# Mutating a nanobody against a halobacterial nuclear transport factor 2 family protein

A lone histidine sits on a strand of this target, at a site where hydrophobic side chains mingle with many aspartates and glutamates. The target is a nuclear transport factor 2 family protein from Halobacteria, possibly a single domain of it, and the binder is a nanobody. All structures and effects here come from comparing computer predictions, and none is measured.

Target sequence: MPEISIEENCGNSPRKQFLSDFCVAFCERNEEAILSMLTDDVRLAIIGEKTLEGRQSVVDSIDLFVEGVSEITVENIITHGDTAAVNGVINDDSGDTHAFCEIFTFEGHTKDANIKSIDSFVIEMV

Starting nanobody: QVQLVESGGGLVQAGGSLRLSCAASGSDLSLSNPGWYRQAPGKQRELVAAIRIAGFIKYADSVKGRFTLSRDNAKNTVYLQMNSLKPEDTAVYYCNVTGRGSYWGQGTQVTVSS

Backbone model:
Amino acid sequence: MPEISIEENCGNSPRKQFLSDFCVAFCERNEEAILSMLTDDVRLAIIGEKTLEGRQSVVDSIDLFVEGVSEITVENIITHGDTAAVNGVINDDSGDTHAFCEIFTFEGHTKDANIKSIDSFVIEMV
Amino acid sequence: QVQLVESGGGLVQAGGSLRLSCAASGSDLSLSNPGWYRQAPGKQRELVAAIRIAGFIKYADSVKGRFTLSRDNAKNTVYLQMNSLKPEDTAVYYCNVTGRGSYWGQGTQVTVSS
């Protein structure tokens, strides 16, 4: 349900495109796509709130991230080795804005590697 | 099917406290963003307190500092602790959960006498 906007340079490598596709899949609640992009033992930490373990737990948590959200803007995707960062802005349907940064770790350095961990940092903007 | 059952409403004097409970079945509240809304006679339903992205809790300005939203995931229940109640808090209070659909409880009446 959220409208997603992705800055032009976020798809200029296979891993950046993979992460862009992951963000889109979350916004679309595309469970099958999300499952295919995660390792079996994936860990998703919502920093300061909770940690989710396993692919199904991540899929079951989609609404924690997208419910009540009107727009998500992905500003940057940065990759290095088996690590990546995605940052941007979230606008909710009540007019509040949050900044986010998510740190991804992949199971390897190849373009076929799935996401092994995600640390999600969210800050309310004044 | 998702069912939400509110309880804990009643009559209380100004300055008093009440604790509302919303027990859910058919939906895991730990995987959603539940909230409390209220509607006074002749007025539109308004947000009181809701869990938002990343676990942040949004409160209406009129209740900030007096009301506290919490949840007990083991009991699949969300609570609204209401302190320092005022007559203008008088309303029917509704529990809400959204996700793949919007679900509302039956409402529980809170009446604050002066």

Positions are numbered sequentially along each chain, without an antibody numbering scheme. Every round mutates the incumbent, the best design so far, and is judged against it.

## Round 1: F56N

The binder's F56, in CDR2, rests against the target's strand residues H98 and V122. What happens to binding when the binder carries F56N?

Prediction: Binding probably improves, and F56N is kept. N56 still contacts H98 and adds a hydrogen bond to the backbone of V122. Nearby, the binder's I53 reaches target V69, and its A54 forms a backbone hydrogen bond with target L64. A small polar side chain may let the loop settle closer.

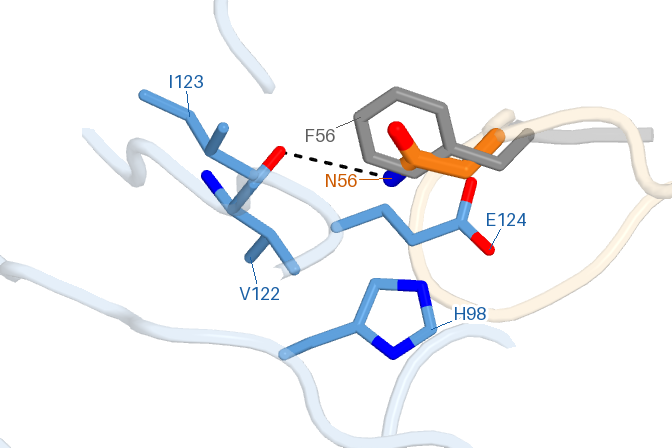
F56N, with the old side chain in gray, the new one in orange, and target residues H98, V122, I123 and E124 in blue. Throughout, dashed lines are the polar contacts of just the one model drawn; only those that persist from model to model count as bonds in the text.

## Round 2: G55Y

The binder's G55, in CDR2, only grazes target E49. In what direction, if any, would G55Y move binding?

Prediction: Upward, so G55Y joins the incumbent. The tyrosine lies against target I46, E49, K50 and L64, and the binder's R52 gains a hydrogen bond to the target's G68 backbone and a salt bridge with D93. Covering a surface that glycine leaves bare seems to outweigh contacts lost by binder S30, L31 and I53.

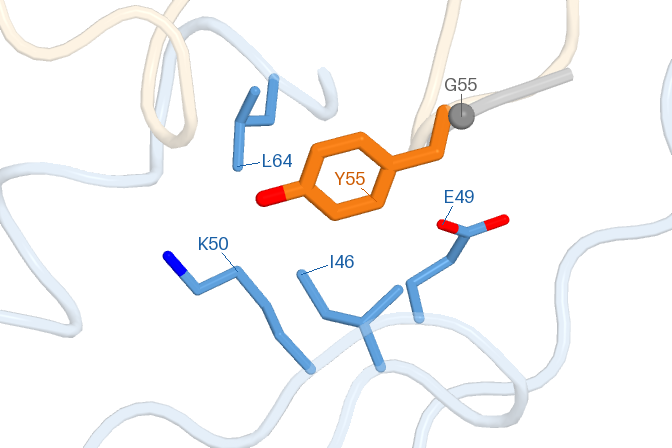
G55Y beside target I46, E49, K50 and L64.

## Round 3: N56F

The binder's N56 touches target H98 and hydrogen-bonds to the V122 backbone. With Y55 now next door, does N56F cost us anything in binding?

Prediction: Yes, a great deal of binding is lost, and N56 stays. The ring touches target H98, V122, I123 and E124, but the backbone hydrogen bond disappears, and binder R52, I53 and A54 each give up a contact. Its bulk probably unseats the rest of CDR2.

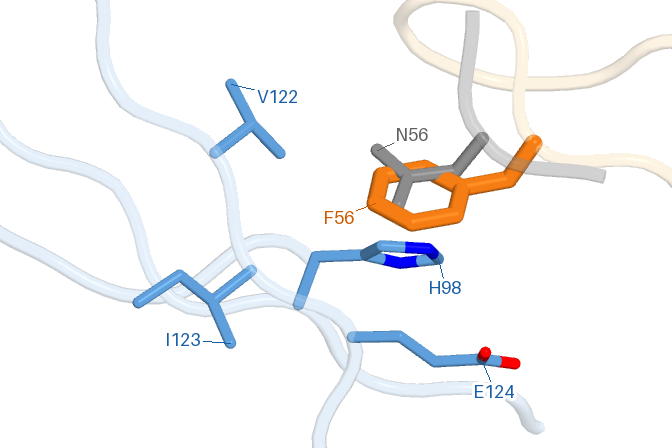
N56F beside target H98, V122, I123 and E124.

## Round 4: T98I

The binder's T98, in CDR3, brushes E67 in a target loop. After T98I, does the binder bind more or less avidly?

Prediction: Less avidly, it seems, so the mutation is dropped. Isoleucine makes fuller contact with E67, while the binder's R52 loses its links to target G68 and D93. A purely hydrophobic side chain is plausibly a poor neighbour for a carboxylate.

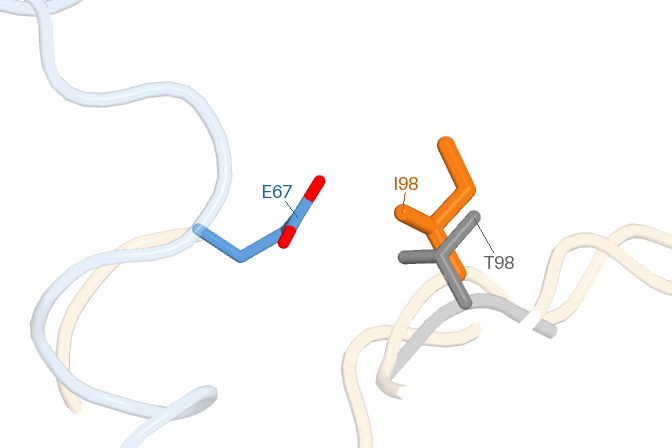
T98I beside target E67.

## Round 5: R52A

The binder's R52, in CDR2, forms salt bridges with target D92 and D93 and a hydrogen bond to the G68 backbone. Would you expect R52A to help this binder engage the target?

Prediction: No, it should hinder engagement, and R52 is retained. Alanine hardly reaches target L64, and the binder's N33 loses its hydrogen bond to the target's D63 backbone. Binder K58 picks up a salt bridge with D92, apparently too little to replace the arginine at this acidic patch.

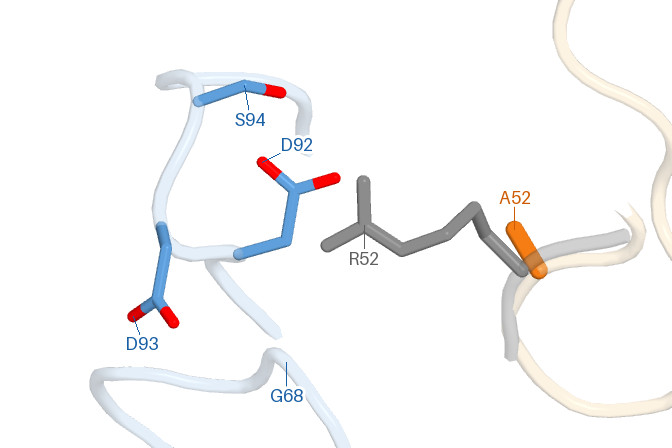
R52A with target G68, D92, D93 and S94.

## Round 6: N56D

The binder's N56 still meets target H98 and the V122 backbone. What happens to binding when the binder carries N56D?

Prediction: Binding probably stays level, and the incumbent stands. Aspartate hydrogen-bonds to H98 but sits near the like charge of target E124. The pose shifts: binder L31 and I53 gain contacts while N33 and R52 lose some. These changes may cancel, which suggests that small polar residues fit here even without the bond to V122.

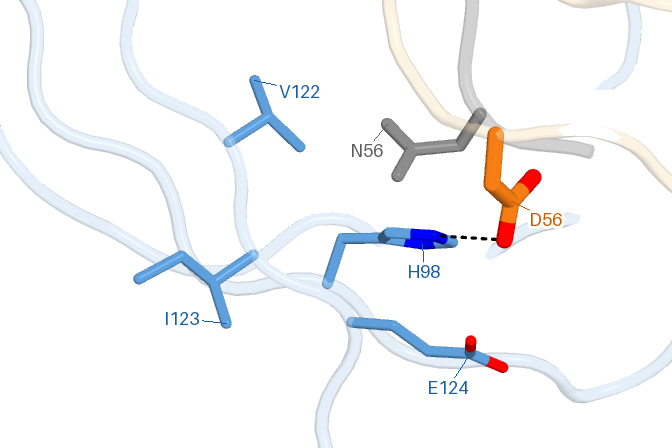
N56D beside target H98, V122, I123 and E124.

## Round 7: I53P

The binder's I53, in CDR2, nestles against target V69, I90 and H98. In what direction, if any, would I53P move binding?

Prediction: Steeply downward, and I53 stays. The model cannot place this binder with confidence, so there are no reliable new contacts to describe. Proline may both distort the loop and leave a largely hydrophobic patch unfilled.

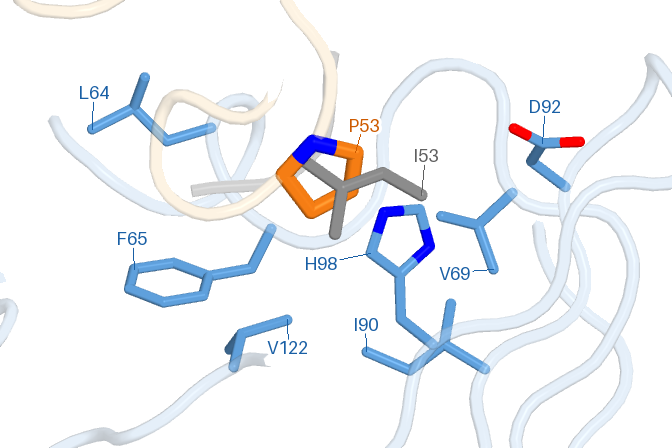
I53P with target L64, F65, V69, I90, D92, H98 and V122.

## Round 8: I57V

The binder's I57, in CDR2, has only marginal contact with target E124. Does I57V cost us anything in binding?

Prediction: No cost; binding holds, though without a gain the incumbent keeps I57. Valine is just as peripheral, so trimming this side chain presumably changes little that the target encounters.

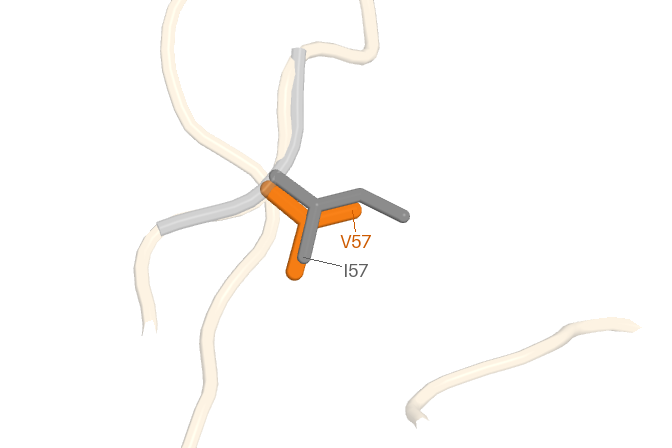
I57V, with no target residue close enough to be drawn.

## Round 9: N56Y

The binder's N56 lies against target H98 and bonds to the V122 backbone. After N56Y, does the binder bind more or less avidly?

Prediction: Less avidly, it seems, and N56 remains. Tyrosine contacts H98 and hydrogen-bonds to target E124, but binder R52 loses G68 and D93, and binder A54 loses F65. As with phenylalanine, a large ring appears to disturb its neighbours, though the new hydrogen bond may soften the penalty.

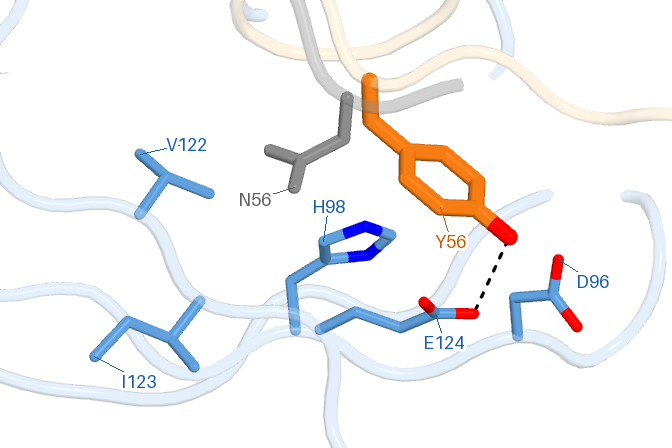
N56Y with target D96, H98, V122, I123 and E124.

## Round 10: T98K

The binder's T98 makes only glancing contact with target E67. Would you expect T98K to help this binder engage the target?

Prediction: Yes, it should help, and T98K is carried forward. Lysine lies along E67, and the binder's N33 gains a hydrogen bond to that same glutamate. Since isoleucine also contacts E67 yet fares worse, positive charge or flexibility is the likelier benefit, although no salt bridge is modelled.

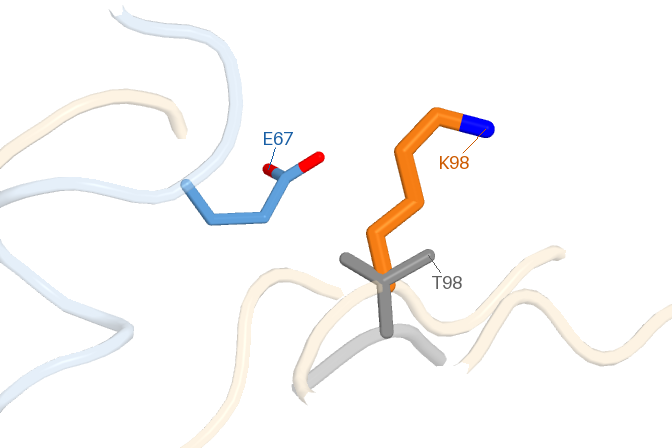
T98K beside target E67.

## Round 11: G99S

The binder's G99, in CDR3, skims target R29, D63 and E67. What happens to binding when the binder carries G99S?

Prediction: Binding probably deteriorates, so G99 stays. Serine hydrogen-bonds to D63, but the bond between binder N33 and target E67 is lost. The loop may need glycine's small size or backbone freedom to sit well here.

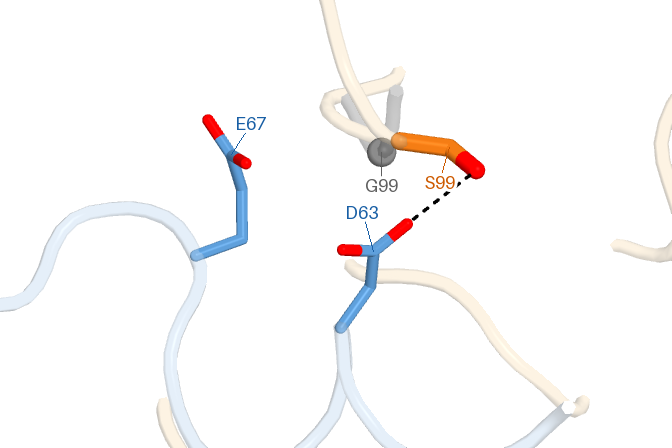
G99S beside target D63 and E67.

## Round 12: I53H

The binder's I53 contacts target V69, I90 and H98. In what direction, if any, would I53H move binding?

Prediction: Far downward, and the mutation is discarded. Histidine touches H98 and hydrogen-bonds to target D92, but no longer rests on V69 or I90. Binder N33 also trades its bond to target E67 for one to the L64 backbone. Together with the proline result, this suggests that the position needs hydrophobic bulk.

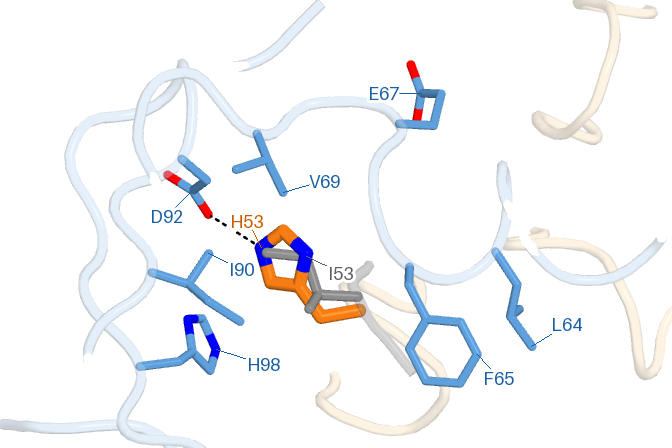
I53H with target L64, F65, E67, V69, I90, D92 and H98.

## Round 13: L31P

In the incumbent, the binder's L31, in CDR1, leans on target L52. Does L31P cost us anything in binding?

Prediction: Yes, binding falls sharply, and L31 is kept. Proline only skirts target D60 and L64, and binder N33 loses its bond to E67. The likely cause is the missing leucine contact, a constrained CDR1 backbone, or both.

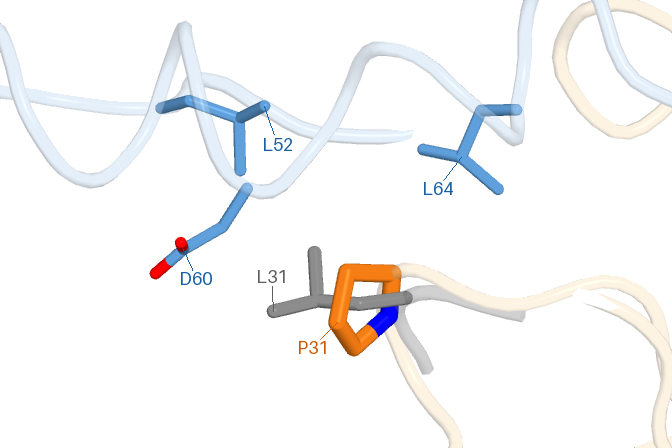
L31P with target L52, D60 and L64.

## Round 14: S32D

The binder's S32, in CDR1, scarcely reaches target L64. After S32D, does the binder bind more or less avidly?

Prediction: Apparently neither; binding looks unchanged, and the incumbent keeps S32. Aspartate is equally remote from L64, so its charge probably has little to act on.

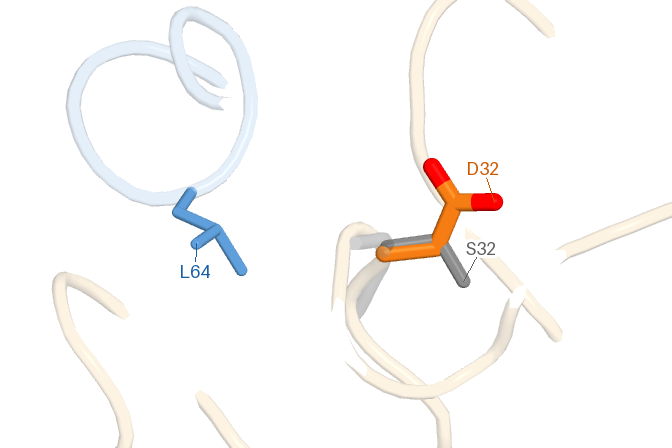
S32D near target L64.

## Round 15: N33H

The binder's N33, in CDR1, hydrogen-bonds to the target's D63 backbone and to E67. Would you expect N33H to help this binder engage the target?

Prediction: Yes, it should help, and N33H enters the incumbent. Histidine keeps a hydrogen bond to E67, moves the backbone bond to target L64, and presses against both residues. Binder L31 regains target D60, while binder I53 exchanges H98 for F65. The ring seems to add close packing while preserving hydrogen bonding.

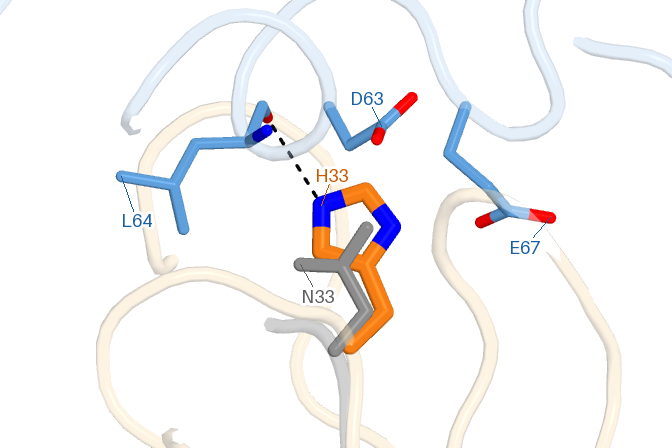
N33H beside target D63, L64 and E67.

## Round 16: S30D

The binder's S30, in CDR1, lightly touches target K50 and L64. What happens to binding when the binder carries S30D?

Prediction: Binding probably stays level, so S30 remains. Aspartate meets K50 and forms a salt bridge with it. The contacts do not explain why this brings no gain.

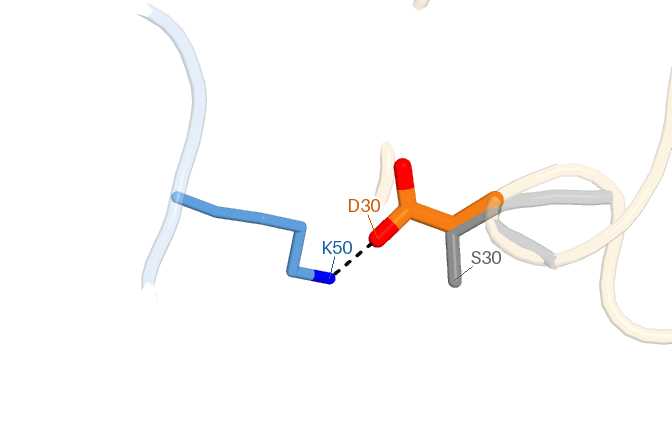
S30D beside target K50.

## Round 17: Y55F

The binder's Y55 covers target I46, E49, K50 and L64. In what direction, if any, would Y55F move binding?

Prediction: Downward, and Y55 stays. Phenylalanine touches the same residues, but binder I53 and A54 both lose target F65, with I53 returning to H98. The hydroxyl may help position the loop, though no hydrogen bond from it is modelled to account for the difference.

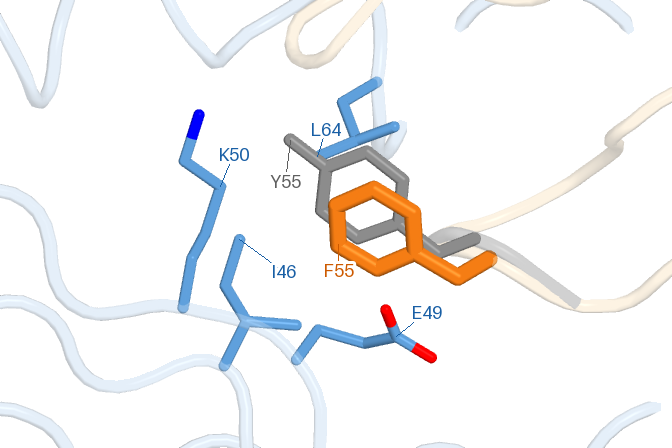
Y55F beside target I46, E49, K50 and L64.

## The design with N33H, G55Y, F56N and T98K

The best design overall is the one from round 15, carrying these four mutations. It is predicted to bind far better than the starting nanobody, and its interface is modelled with confidence.

Final nanobody: QVQLVESGGGLVQAGGSLRLSCAASGSDLSLSHPGWYRQAPGKQRELVAAIRIAYNIKYADSVKGRFTLSRDNAKNTVYLQMNSLKPEDTAVYYCNVKGRGSYWGQGTQVTVSS

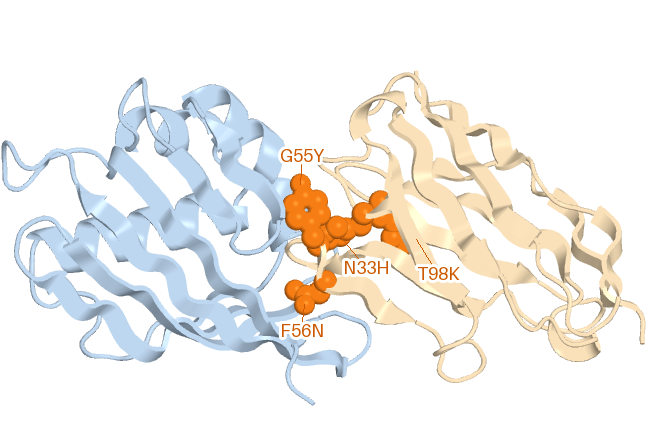
The whole final complex, with the target in pale blue, the binder in pale orange, and the side chains that differ from the start as orange spheres.

## What this target wants from a binder

The predictions favor an interface centred on CDR2. Binder position 53 suits a hydrophobic isoleucine against target F65, V69 and I90, and position 55 suits tyrosine, more than phenylalanine, over I46, E49, K50 and L64. Position 56 prefers a small polar residue beside target H98 and V122. The binder's A54, never varied, contacts target F65 and V122 and bonds to the L64 backbone.

Around this core, the predictions favor positive charges facing the target's acids: binder R52 at D92 and D93, and binder K98 beside E67. Binder K58, R71 and R100 form salt bridges with target D96, E49 and E31 respectively, though their worth is untested. In CDR1, leucine at 31 and histidine at 33 are favored along the target helix bearing D60, S61 and L64.

The predictions argue against proline at binder positions 31 and 53, histidine at 53, aromatic rings at 56, alanine at 52, isoleucine at 98 and serine at 99. The mutations tried at 30, 32 and 57 make little difference. A new hydrogen bond or salt bridge does not by itself ensure a predicted gain, so each mutation is best judged together with what its neighbours keep or lose.